# Nanobody edits against a PE-PGRS family protein

Target, a PE-PGRS family protein from Bacillota: MTKHYTKPVVSIASGLSEGVYAASGATTGALNVTYQGVWDRWGTNGGKGLALANWSGLNGTITLTITFNDTVDQAETDDASVNCSCSGKTATFTFASTATNPLTIGIHLNHGTSIDNLKMDGFTYSVR

Starting nanobody, numbered sequentially along the chain: QVQLVESGGALVQPGGSLRLSCAASGFTVNSYTVSWYRQAPGKEREWVAAILRRSSSTSYEDSVKGRFTISRDDARNTVYLQMNSLKPEDTAVYYCARENPGNPRQRYYWGQGTQVTVSS

The structures and binding effects described here, however plausible, were computed and not measured.

## 1. E99→Q

The edit E99→Q replaced an acid with its neutral amide in the binder's CDR3. The starting design, serving as parent, had no reliably modelled pose, so the contacts of E99 were unknown. The binder bearing E99→Q was predicted to underperform the parent and was dropped. It also lacked a dependable pose, leaving the loss unexplained.

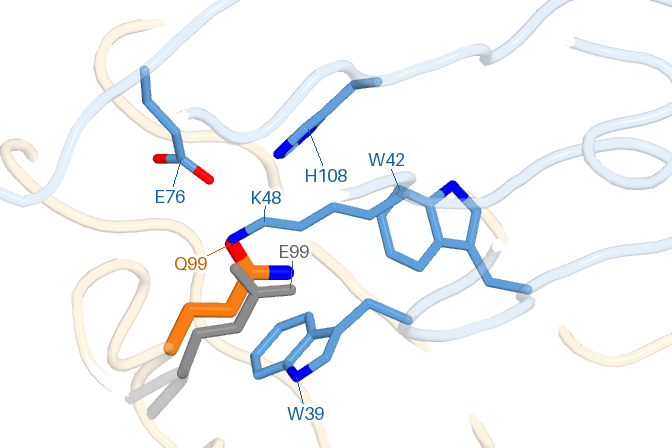
E99→Q with target W39, W42, K48, E76 and H108; close-ups show the old side chain in gray, the new in orange and target residues in blue. Here and below, any dashes link polar atoms that lie close in one sampled model; only those that persist from model to model count as bonds in the text.

## 2. Y108→W

Y108→W enlarged a CDR3 aromatic residue whose partners were likewise unknown. According to the prediction, this variant probably bound less strongly, and the parent was kept. No trustworthy pose emerged to suggest why.

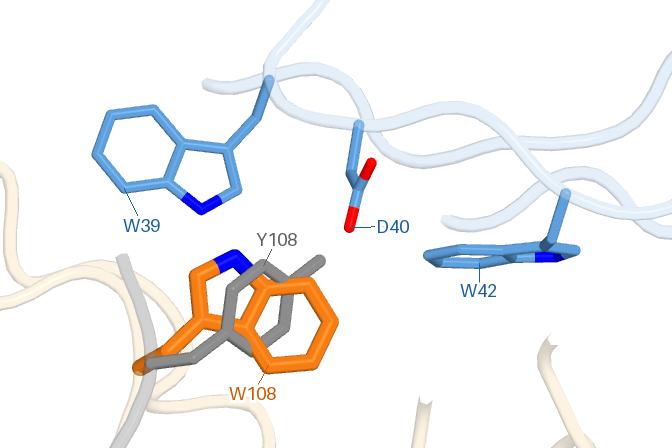
Y108→W with target W39, D40 and W42.

## 3. E99→F

E99→F exchanged the CDR3 acid, still without assigned contacts, for a hydrophobic ring. Predicted affinity diminished versus the parent, and the edit was discarded. The pose remained uncertain, but losses with both glutamine and phenylalanine hinted that the negative charge was useful.

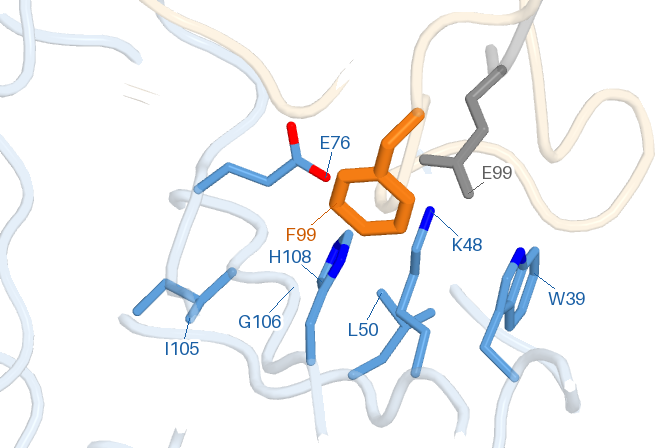
E99→F with target W39, K48, L50, E76 and H108.

## 4. R107→W

R107→W put a bulky indole in place of a flexible CDR3 cation with no known partners. In the modelled complex, this was an affinity-reducing change and was not kept. The binder still could not be placed reliably, so no contact explained the result.

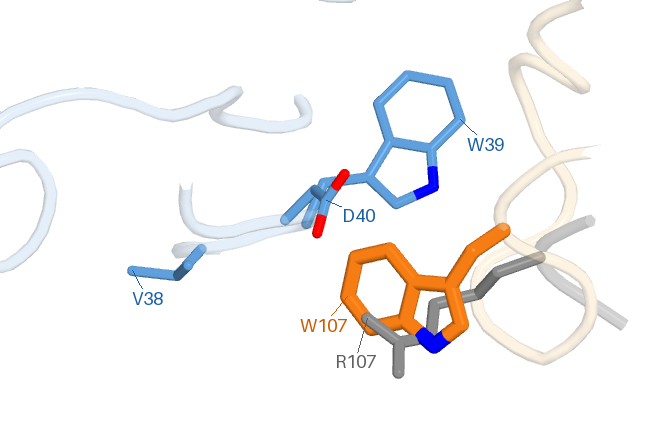
R107→W with target V38, W39 and D40.

## 5. P101→F and N103→S

This candidate combined P101→F and N103→S in CDR3, where neither old residue had defined contacts. The binder bearing the pair was predicted to outperform the starting design and became the parent.

A credible pose now appeared. Binder F101 lay against target K48, E76, T77, D78, T104 and G106, while binder S103 formed a backbone hydrogen bond with target W39. Replacing proline may have freed the loop and supplied a side chain large enough to cover the target's strands, although neither edit was tested alone.

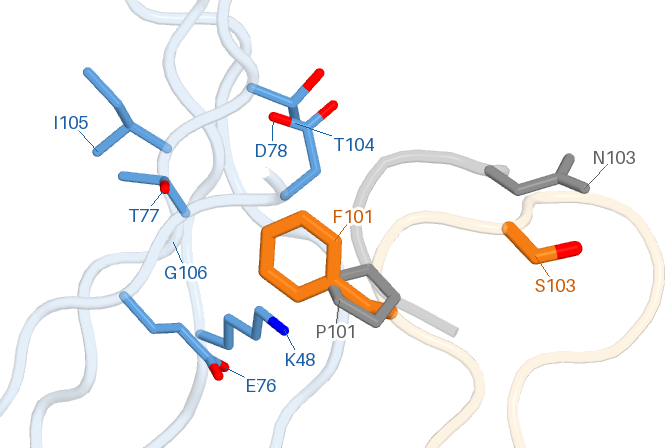
P101→F and N103→S with target K48, E76, T77, D78, T104 and G106.

## 6. T58→I and N100→H

T58→I altered a CDR2 residue that grazed target Q74, and N100→H a CDR3 residue at the fringe of target W39. The variant was expected to bind far less strongly than the parent and was rejected. Its pose was no longer reliable. The old residues may have supported loop shape despite their scant contact, but the damage could not be assigned to either edit.

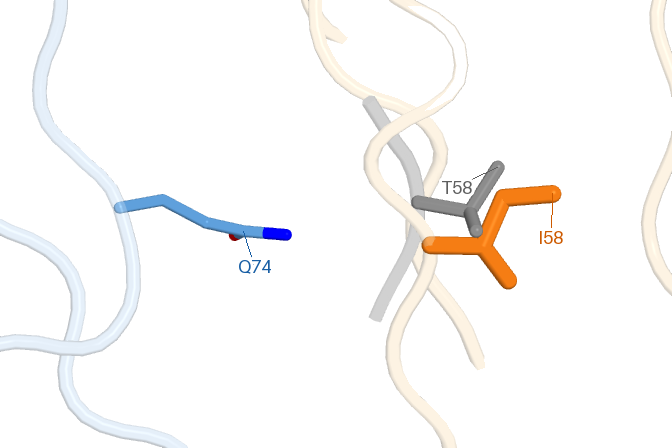
T58→I with target Q74.

## 7. S59→K

S59→K placed a long, positively charged side chain in CDR2, where serine had hydrogen-bonded to target Q74. Computed affinity improved over the parent, and the edit was carried forward.

K59 rested against target W42, and binder Y37, D62 and E99 gained hydrogen bonds to target D40, T44 and W39, respectively. Meanwhile, target E76 lost its hydrogen bond with binder T33 and its packing with L52 and F101. Lysine's methylene chain suits an aromatic surface, and its reach may have favored a better overall seating of the binder.

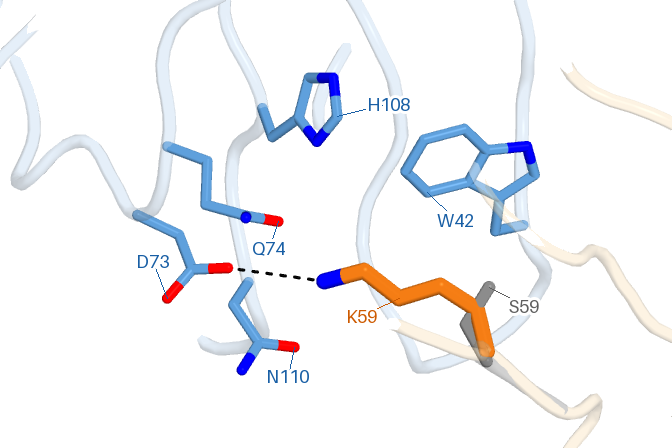
S59→K with target W42, D73, Q74, H108 and N110, the old binder superposed on the new pose.

## 8. L52→V

L52→V shortened a CDR2 side chain that lay against target H108. For the complex, this was predicted to be an affinity-enhancing change, and the candidate became the parent.

V52 kept the H108 contact. Binder R54 gained a hydrogen bond to the target T77 backbone and packing against A80, while binder K59 formed a hydrogen bond to target Q74. The smaller side chain probably let its neighbors settle closer to the target.

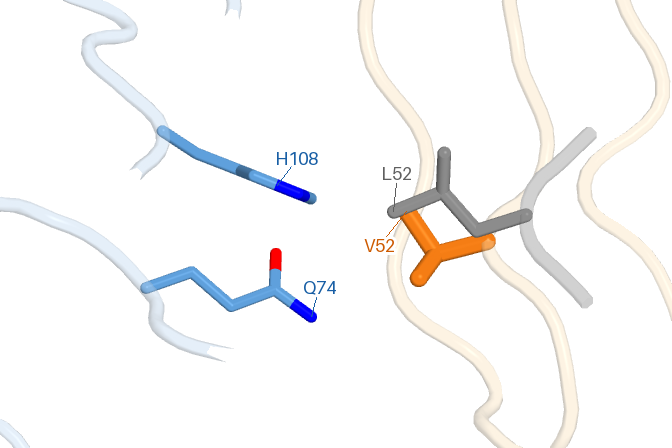
L52→V with target Q74 and H108.

## 9. R107→Y and Y108→W

R107→Y and Y108→W changed adjacent CDR3 residues. R107 had lain along target W39 and hydrogen-bonded to its backbone, and Y108 had hydrogen-bonded to target D40. The binder bearing both edits was predicted to underperform the parent by a wide margin and was dropped.

Y107 found no persistent partner, and W108 only brushed target W39 and D40. Binder K59 lost its hold on target H108, and binder F101 traded target W39 for E76, T77 and D78. Losing the polar anchors at W39 and D40 plausibly shifted the interface, though each edit's share was unresolved.

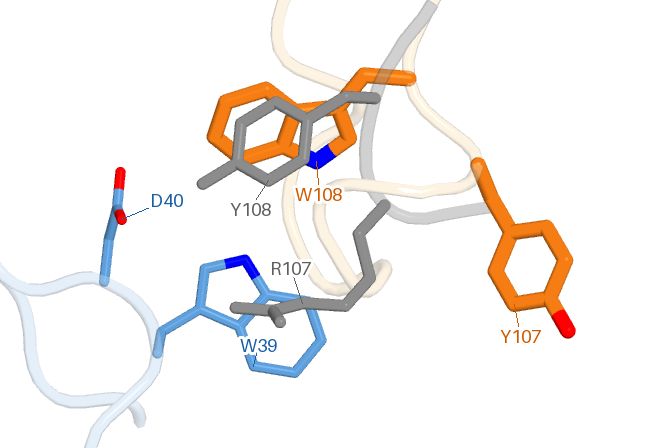
R107→Y and Y108→W with target W39 and D40.

## 10. S57→T

S57→T added a methyl group to a CDR2 serine that hydrogen-bonded to target Q74. As modelled, the variant probably bound less strongly, so the parent stood. T57 made only glancing contact with Q74, and binder R54 lost its bond to the target T77 backbone. Branching may have turned the hydroxyl away and nudged the loop.

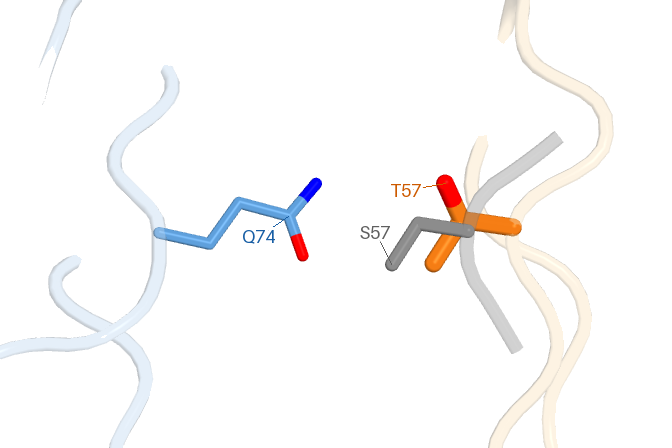
S57→T with target Q74.

## 11. F101→M

F101→M replaced the CDR3 ring that by then contacted target W39, K48, L50, T104, I105 and G106. Predicted affinity rose above that of the parent, and the edit was adopted.

M101 kept target K48, L50, T104 and G106, and reached E76 and T77 instead of W39 and I105. A flexible, unbranched hydrophobic chain may have followed this partly polar surface better than a rigid ring.

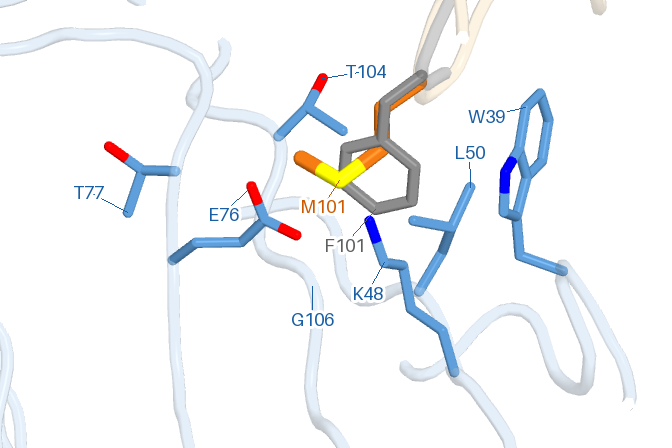
F101→M with target W39, K48, L50, E76, T77, T104 and G106.

## 12. R107→W

R107→W was applied to the current parent, in which the arginine packed against target W39 and hydrogen-bonded to its backbone. In the computed complex, this was a strongly affinity-reducing change and was rejected. No dependable pose remained. Tryptophan presumably could not reproduce arginine's combination of a slender stem for packing and a far-reaching hydrogen-bond donor.

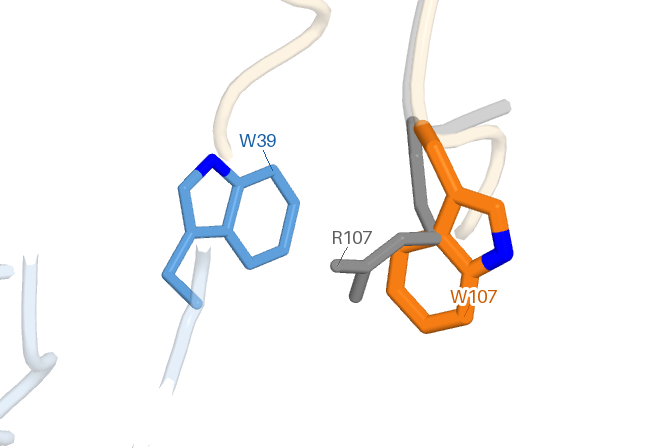
R107→W with target W39, the variant superposed on the earlier design's pose.

## 13. K59→S

K59→S restored the original CDR2 serine. The lysine had packed against target W42, H108 and N110 and hydrogen-bonded to Q74 and H108. The binder bearing K59→S was predicted to underperform the parent, so lysine stayed.

S59 touched only target N110. Binder V52 lost target H108, and binder E99 lost its bond to target W39. E99 also escaped the like charge of target D40, and binder T33 and M101 gained contacts with target E76 and I105, respectively, but these benefits apparently did not make up for lysine's reach.

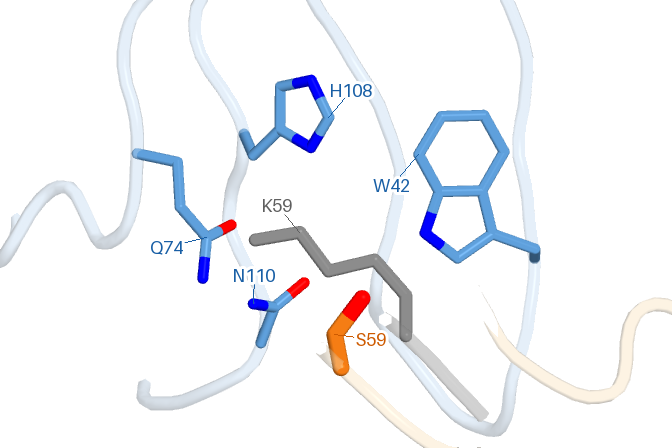
K59→S with target W42, Q74, H108 and N110.

## 14. V52→L and G102→K

V52→L enlarged the CDR2 residue seated against target Q74 and H108, while G102→K replaced a CDR3 glycine that skimmed target W39, L50 and T104. The variant was expected to bind much less strongly than the parent and was discarded.

L52 kept valine's partners, and binder K102 formed a salt bridge with target D78 and a hydrogen bond to the target P102 backbone. However, binder R54 lost its hydrogen bond to target T77, as did K59 to target Q74 and H108. Disruption of CDR2 may have outweighed the new contacts, although this pair did not separate the edits' effects.

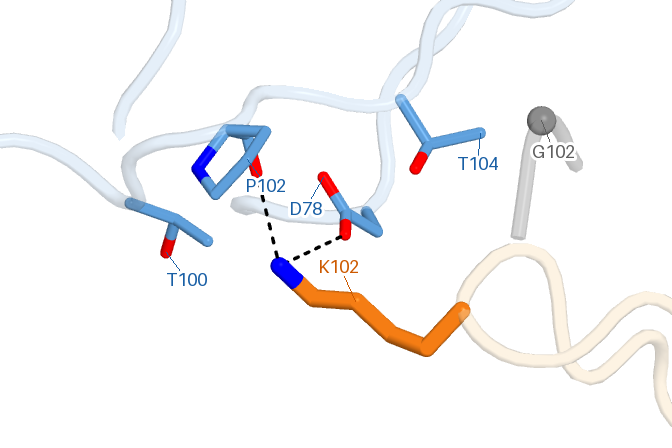
G102→K with target D78, T100, P102 and T104, the old binder superposed on the new pose.

## 15. V52→L

V52→L was made alone, replacing the valine that contacted target Q74 and H108. Predicted affinity diminished sharply versus the parent, and valine was retained.

L52 touched only H108. Binder K59 lost its hydrogen bond to target H108 and its packing with N110, and binder M101 lost target G106. Leucine's extra bulk probably displaced neighboring contacts. Because it sufficed for a large loss, candidate 14 did not establish that G102→K was harmful.

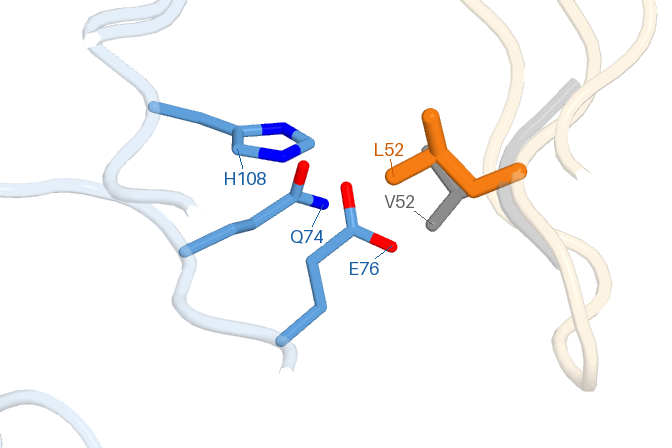
V52→L with target Q74, E76 and H108.

## What the predictions favored

The best design was candidate 11, carrying L52→V, S59→K, P101→M and N103→S. It had a confidently modelled interface and was predicted to bind far better than the starting nanobody.

Final sequence: QVQLVESGGALVQPGGSLRLSCAASGFTVNSYTVSWYRQAPGKEREWVAAIVRRSSSTKYEDSVKGRFTISRDDARNTVYLQMNSLKPEDTAVYYCARENMGSPRQRYYWGQGTQVTVSS

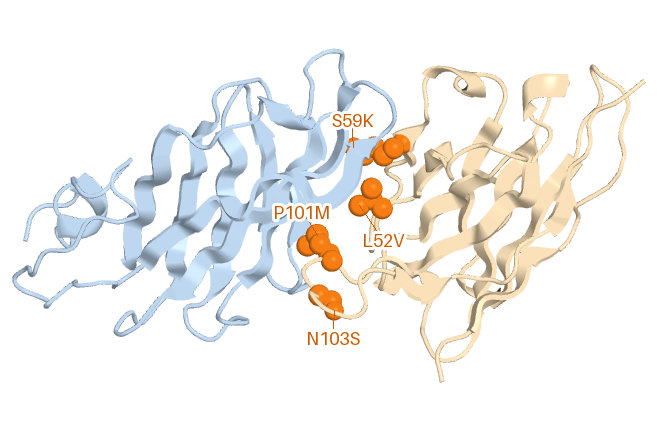
The final complex, with the target in pale blue, the binder in pale orange and side chains differing from the start as orange spheres.

In CDR2, the predictions favored a compact valine at 52 against target Q74 and H108, serine at 57 bonding to Q74, and a long lysine at 59 spanning target W42, Q74, H108 and N110. Binder R53 and R54, never edited, bonded to the target T77 backbone, and R53 formed a salt bridge with target E76. Framework Y37 and W47, also untested, met target D40 and W42, respectively.

In CDR3, they favored flexible, hydrophobic methionine at 101 over the strands around target L50 and T104, arginine at 107 against target W39, and tyrosine at 108 bonding to target D40. Glutamate at 99 paired with target K48 and bonded to W39 despite the nearby target acids D40 and E76, although its replacements were tried only in the starting design.

The predictions argued against extra bulk at binder positions 52 and 57, shortening 59, neutralizing 99, aromatic residues at 107, tryptophan at 108, and T58→I combined with N100→H. Overall, they favored long, adaptable side chains at the main contacts, with neighbors small enough to let them reach the target.